A tryptophan, its broad ring offered from the side of a helix, is the landmark of the site we are looking at. It belongs to our target, a bacterial globin-sensor domain-containing protein.

Here is the target: MGQDIFAQLVRGISIGKLKTYQIYEGFKVRAHLHKVNTEILRKAVPRFWARLEEGDEDFAKDLAQAVLVSHLDMITAVLDFLGIPHENGFFAKDMDAKPYFTEGWESRVIEKFRSVYPEALLLFYINHLRWEVLGATEAYVSVSPGPA

And here is our starting design, a three-helix minibinder of 82 residues: ESLEELAERAMRLARRARRRYEKHPDASDEIVLIVVIVIILMMLLKRAIRRGDEERARAIAEFLISTAEQLIERFEEIEEEQ

Here is the predicted structure of the unmutated complex.
């Protein structure tokens, strides 16, 4: 259920749909299905705060989708590592992905990728999978101790 | 802890992280991304509360608290090095 919606949105997002979902206006630049430039993101932060003050719930989902779409390289790497079938980060509509999430999968993903991708981004995707695919009712949080 | 108390604590911590961020316009690329994730979580928390989805709201608030605490800790480290 949630996999299908996520796969459709990530797979089908175009410049036209980004404009429709207000993601393009939030960035003031064209967003593509590739990694978001950090300078563009930095310049947009004040506008994201302003949109938060306005309480636009649909903007939250659009922004979350844009962040995930900007990191398809991470998504495909995580899914490959877990052995979950996908096409460029997208699940097939009829696939049940739940059996592929074996016990301890969250910590294995963190241990494998924390030196490659920002941990907050990994946790964001892990919690997205937990909530939308697995129906989990608690967040996964990783203890991230400060430097020794 | 009630949802209302948890959500208020999460929002206060996230707003504190925002104020620290505003003092560091040259923050690293990783920090900028974490800030965006905090913003997303604040919006999603408000949405979950409006929809009456208490389990989702608690999960988001827990993640938001953890993320905002990490962000504040990063700023404390930066400020000590200055």
């Amino acid at each position: 259920m949630g996999q299908d919606i996520f796969a459709q949105l990530v797979r089908g997002i175009s410049i036209g749909k980004l404009k429709t979902y207000q993601i393009y206006e939030g960035f003031k630049v064209r967003a593509h299905l590739h990694k978001v430039n950090t300078e563009i993101l930095r310049k947009a932060v004040p506008r994201f705060w302003a949109r938060l003050e306005e309480g636009d719930e649909d903007f939250a989902k659009d922004l979350a989708q844009a962040v995930l779409v900007s990191h398809l390289d991470m998504i495909t790497a995580v899914l490959d590592f877990l052995g979950i079938p996908h096409e460029n980060g997208f699940f097939a509509k009829d696939m049940d992905a739940k059996p592929y999430f074996t016990e301890g999968w969250e910590s294995r993903v963190i241990e494998k990728f924390r030196s490659v991708y920002p941990e907050a981004l990994l946790l964001f995707y892990i919690n997205h999978l937990r909530w939308e695919v697995l129906g989990a009712t608690e967040a996964y949080v990783s203890v991230s101790p400060g430097p020794a | 802890e009630s949802l209302e108390e948890l959500a208020e604590r999460a929002m206060r911590l996230a707003r504190r992280a925002r104020r620290r961020y505003e003092k560091h316009p040259d923050a690293s690329d990783e920090i900028v991304l974490i800030v965006v994730i905090v913003i997303i979580l604040m919006m999603l928390l408000k949405r979950a509360i409006r929809r009456g989805d208490e389990e989702r709201a608690r999960a988001i608030a827990e993640f938001l608290i953890s993320t905002a605490e990490q962000l504040i800790e990063r700023f404390e480290e930066i400020e000590e090095e200055q």

That tryptophan is the target's W49, and the binder's second helix runs past it toward target F124 and W131. Every structure and outcome here comes from computational prediction, not measurement. Each variant carries two binder mutations on the template, our best design so far, and we keep them only when the variant improves on it.

## Positions 28 and 50

S to E at position 28, with R to K at position 50, is predicted to be detrimental to binding. Lysine keeps the charge but loses arginine's salt bridge to target E57, perhaps for lack of reach. Loop position 28 stops brushing target R42.

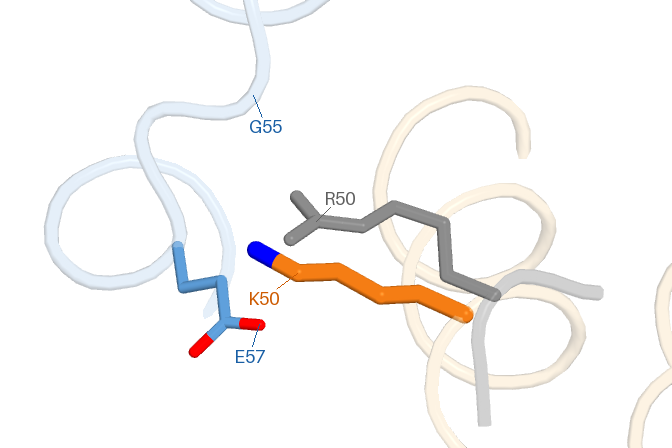
R to K at position 50 near target G55 and E57, with the old side chain gray, the new orange and target residues blue. In every panel, a dashed line is a polar contact in that particular model; the text counts only contacts that most of the models share.

## Positions 39 and 62

I to A at position 39, with E to K at position 62, leaves the modelled hold far looser. In helix 2, isoleucine lies against target F48 and W49, whereas alanine reaches only W49. Position 62 is peripheral either way, so lost hydrophobic bulk is the likelier cause.

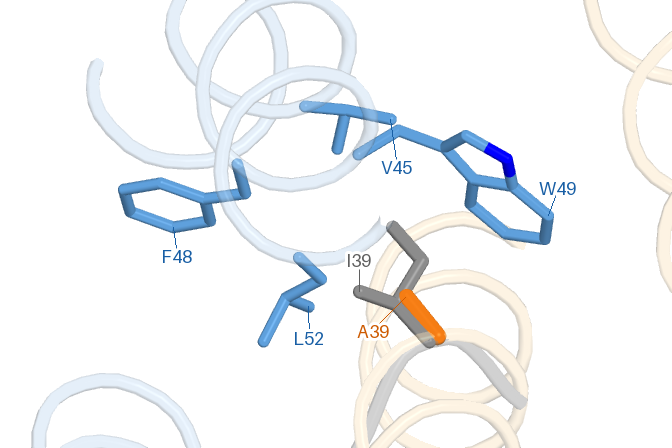
I to A at position 39, with target F48 and W49.

## Positions 41 and 66

Take L to M at position 41 and S to I at position 66: predicted binding heads sharply downward. Methionine gains target F124 and W131, but position 66 slips from target V141, and binder F63 loses target F124 and N127. Helix 3 may be getting nudged aside.

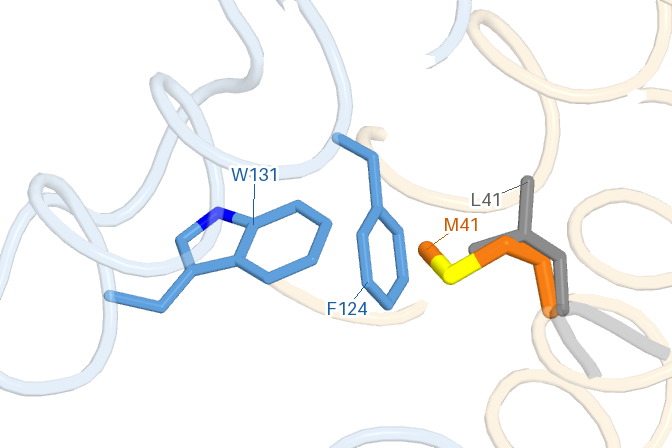
L to M at position 41, with target F124 and W131.

## Positions 21 and 42

With Y to F at position 21 and M to R at position 42, the computed interaction is essentially unaffected. The helix 1 ring shifts from target V45 to W49, while position 42 trades packing on target W49 and L52 for a salt bridge to E53. Gains and losses may cancel.

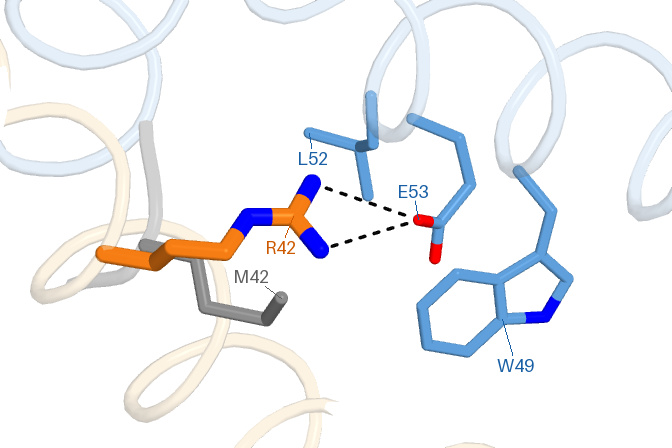
M to R at position 42, with target W49, L52 and E53.

## Positions 27 and 63

A to E at position 27, with F to Y at position 63, is expected to destabilize the complex. Position 27 keeps its backbone hydrogen bond to target R42. Tyrosine bonds to target F124's backbone but gives up packing on L123 and F124, and binder R56 loses its salt bridge to target E132.

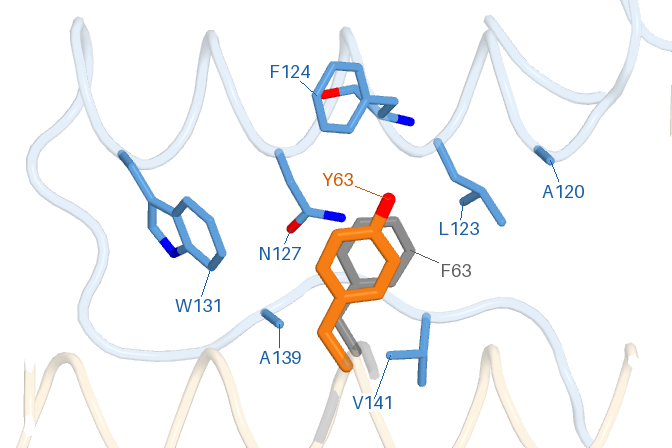
F to Y at position 63, with target L123, F124 and N127.

## Positions 29 and 40

For predicted binding, D to R at position 29 with I to V at position 40 is detrimental. Arginine finds hydrogen bonds around target H34 and T38 but forfeits the salt bridge to R42. The smaller valine keeps isoleucine's partners, and either mutation could be responsible.

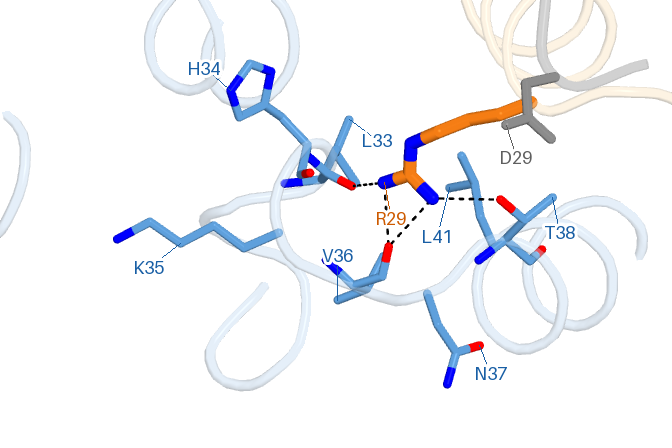
D to R at position 29, with target H34 and T38.

## Positions 32 and 46

V to A at position 32, with K to S at position 46, loosens the predicted hold. Both helix 2 side chains get shorter: alanine loses valine's seat on target L41 and R42, and serine loses lysine's hydrogen bond to the backbone of target L52.

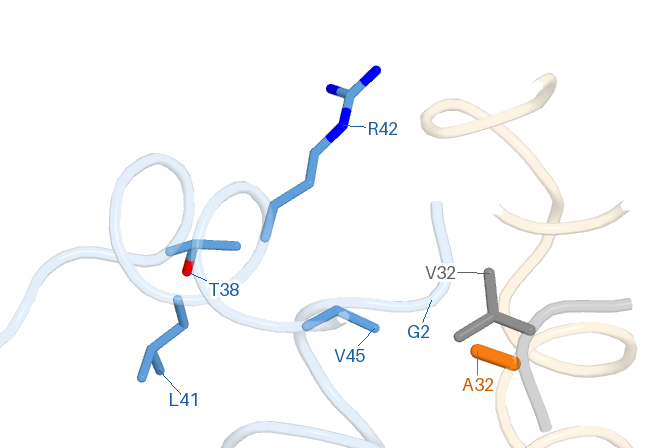
V to A at position 32, with target L41 and R42.

## Positions 32 and 77

Now V to G at position 32 and E to F at position 77: the direction of computed binding is downward. Position 77 makes no lasting contact either way. Glycine, like alanine, lets go of target L41 and R42, suggesting that this spot needs some nonpolar bulk.

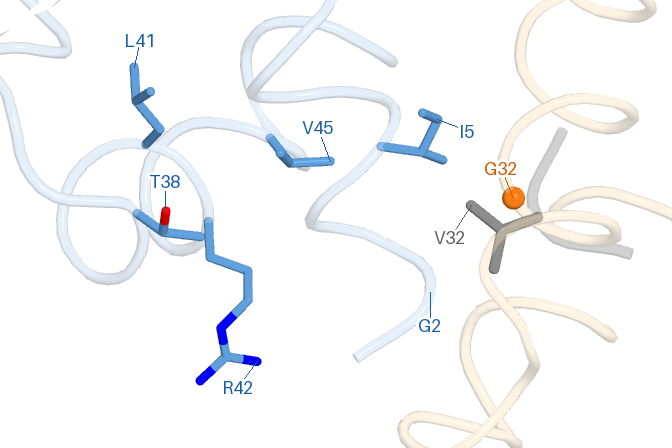
V to G at position 32, with target I5, L41 and R42.

## Positions 34 and 39

With I to Y at position 34 and I to P at position 39, the predicted interaction suffers badly. The isoleucines covered target A120, F48 and W49; now the binder cannot be placed reliably. Proline may disrupt helix 2, or tyrosine may crowd the interface.

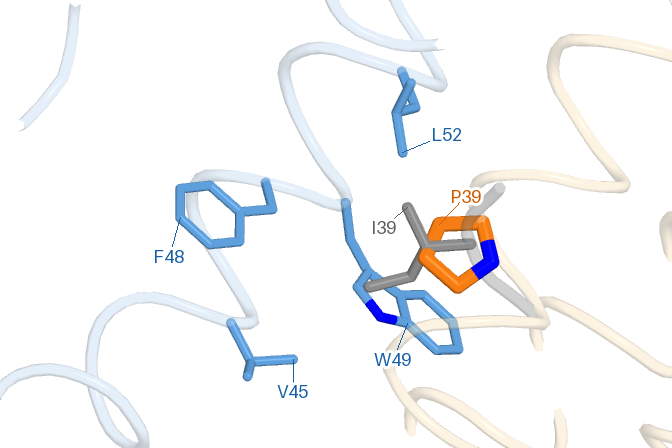
I to P at position 39, with target F48 and W49.

## Positions 37 and 73

I to W at position 37, with E to Q at position 73, greatly destabilizes the modelled complex. No dependable arrangement emerges. Position 73 lay outside the interface, so I suspect tryptophan is too large for isoleucine's place against target A120 and F124.

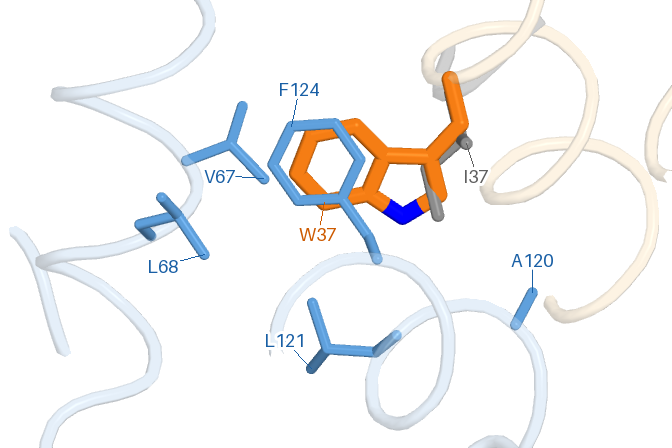
I to W at position 37, with target A120 and F124.

## Positions 32 and 43

V to E at position 32, with M to P at position 43, is predicted to be highly detrimental. Glutamate leaves target L41 and R42 and lands near the like-charged D4. Proline loses methionine's contacts with target R51 and F59, and may also strain the helix.

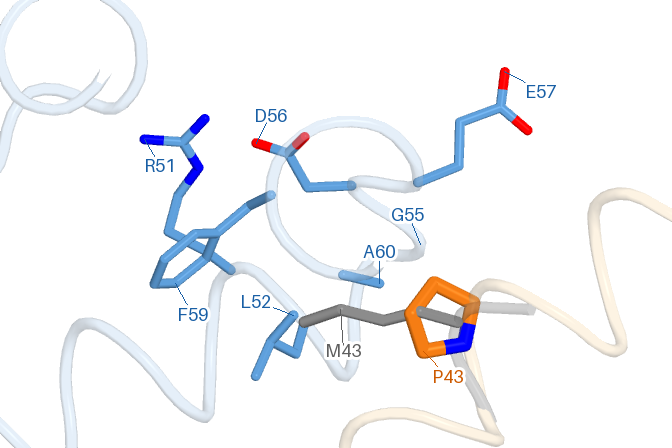
M to P at position 43, with target R51, L52 and F59.

## Positions 62 and 73

E to L at position 62, with E to D at position 73, leaves the computed grip looser. Neither helix 3 position engages the target much, so their own contacts don't explain this. Elsewhere, binder R56 and A59 lose target E132 and W131, respectively.

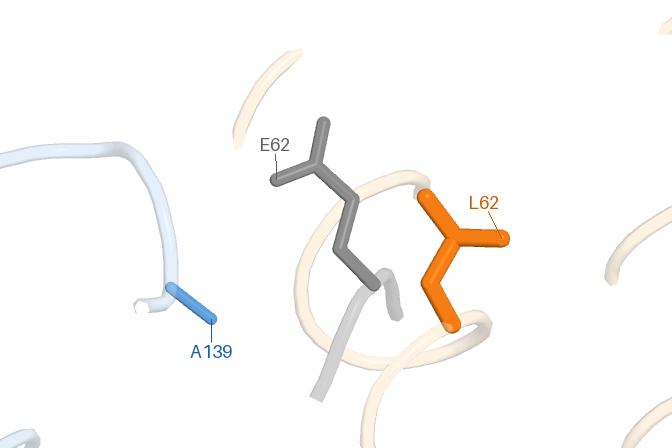
E to L at position 62, with target A139.

## Positions 26 and 62

For D to E at position 26 and E to M at position 62, predicted binding points downward. Both only graze the target, before and after. Binder V36 loses target L41, but the cause is unclear.

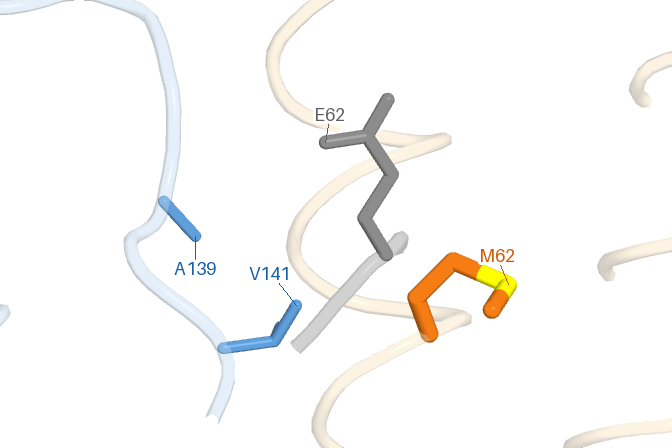
E to M at position 62, with target A139 and V141.

## Positions 44 and 47

With L to W at position 44 and R to F at position 47, the predicted interaction benefits. Leucine rested on target A60, whereas tryptophan spans A64, F124 and W131. Phenylalanine lies against target D56 and E57 and removes a positive charge near target K61. Aromatic packing and reduced repulsion may both help. This pair enters the template.

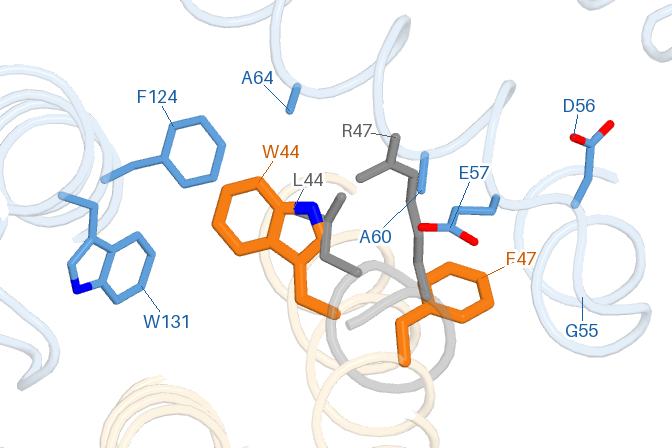
L to W at position 44 and R to F at position 47, with target E57, F124 and W131.

## Positions 29 and 63

D to L at position 29, with F to W at position 63, leaves the complex's predicted stability about unchanged. Aspartate, in this template, touches target Q3; leucine makes only glancing contacts. Tryptophan keeps target F124 and swaps L123 for N127, W131 and A139, possibly an even trade.

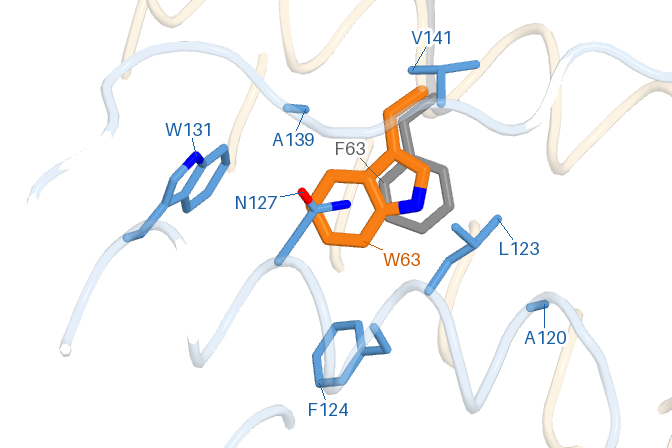
F to W at position 63, with target F124, N127 and W131.

## Positions 27 and 47

A to Q at position 27, with F to R at position 47, is detrimental to modelled binding. The loop loses its backbone bond to target R42, and position 47 loses target D56. Binder R50 regains its salt bridge to target E57, apparently without making up the difference.

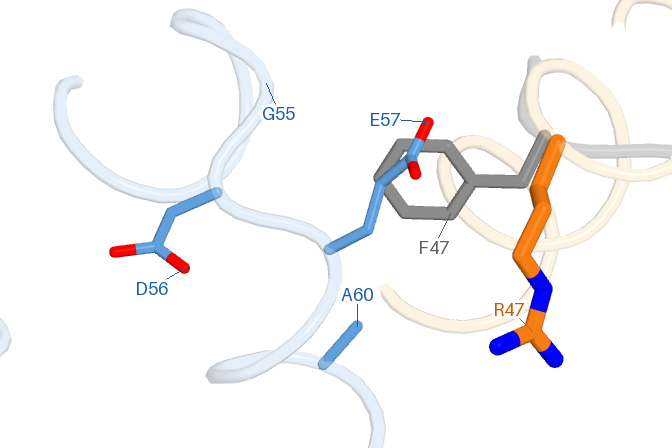
F to R at position 47, with target D56 and E57.

## Positions 56 and 73

R to V at position 56, with E to M at position 73, leaves the expected hold much looser. Arginine lay on target W131 and bonded to the backbone of A136 and T137; valine merely skims T137. Position 73 stays out of contact, making arginine's loss the probable cause.

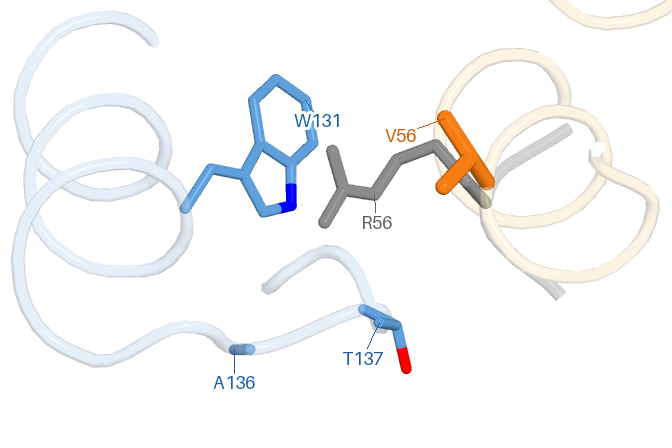
R to V at position 56, with target W131, A136 and T137.

## Positions 33 and 63

Consider L to I at position 33 and F to L at position 63: predicted binding moves upward. Isoleucine keeps target H71 while releasing L121. Leucine shifts position 63 from target L123 and F124 to N127 and W131, and binder Q70 gains a hydrogen bond to target A120's backbone. Perhaps the helices settle more snugly. Both mutations join the template.

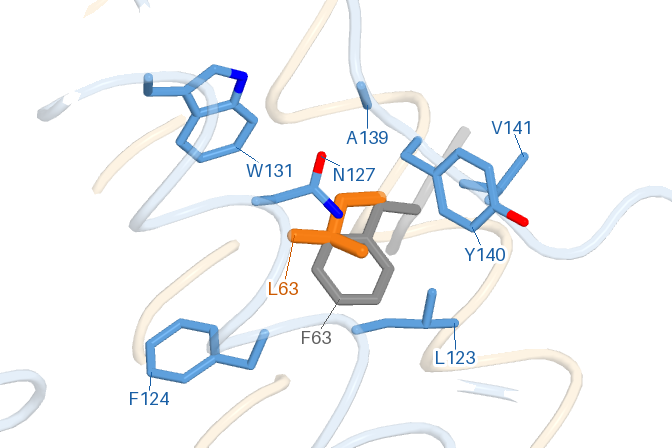
F to L at position 63, with target F124, N127 and W131.

## Positions 18 and 47

With R to G at position 18 and F to Y at position 47, the computed interaction is largely unaffected. Tyrosine adds hydrogen bonds to the backbone of target G55, D56 and E57, while glycine gives up packing on target W49. These may offset each other, and the template stays.

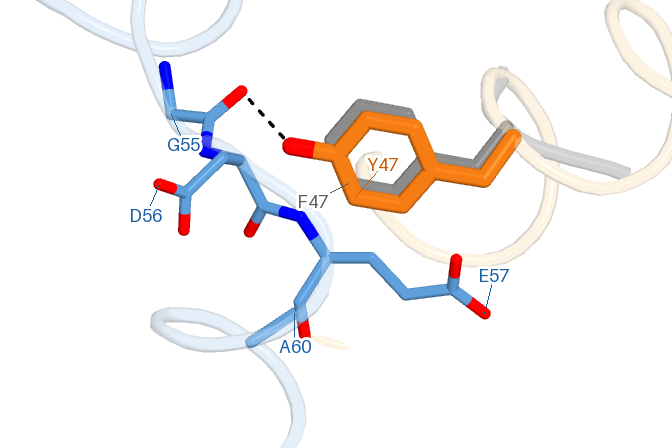
F to Y at position 47, with target G55, D56 and E57.

## What this target asks for

Our best design carries I33, W44, F47 and L63, and is predicted to bind far better than the start, with a confidently modelled interface.

Its sequence is: ESLEELAERAMRLARRARRRYEKHPDASDEIVIIVVIVIILMMWLKFAIRRGDEERARAIAELLISTAEQLIERFEEIEEEQ

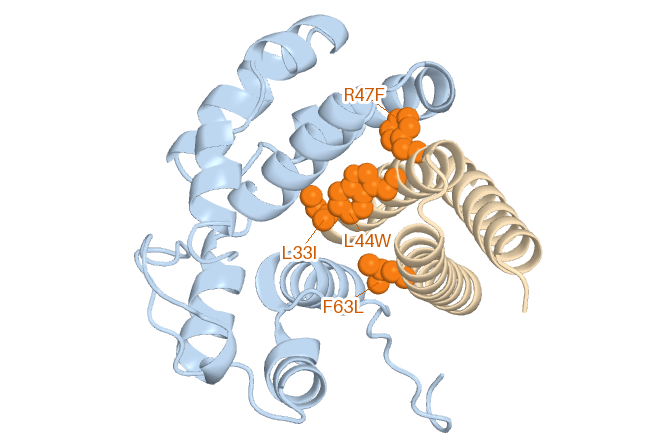
The final complex, with the target pale blue, the binder pale orange and mutated side chains as orange spheres.

The predictions favor a hydrophobic face along binder helix 2: valine at 32 against target L41 and R42, isoleucine at 39 against F48 and W49, methionine at 43 against L52 and F59, and isoleucines at 37 and 40 against F124. They favor aromatic rings at 44 and 47, and isoleucine at 33 alongside leucine at 63, though each gain belongs to a pair.

Around that core, they favor keeping the binder's arginine at 56, glutamate at 62 and loop backbone bond to target R42. They argue against shrinking binder positions 32 or 39, putting bulky rings at 34 or 37, and placing proline in helix 2.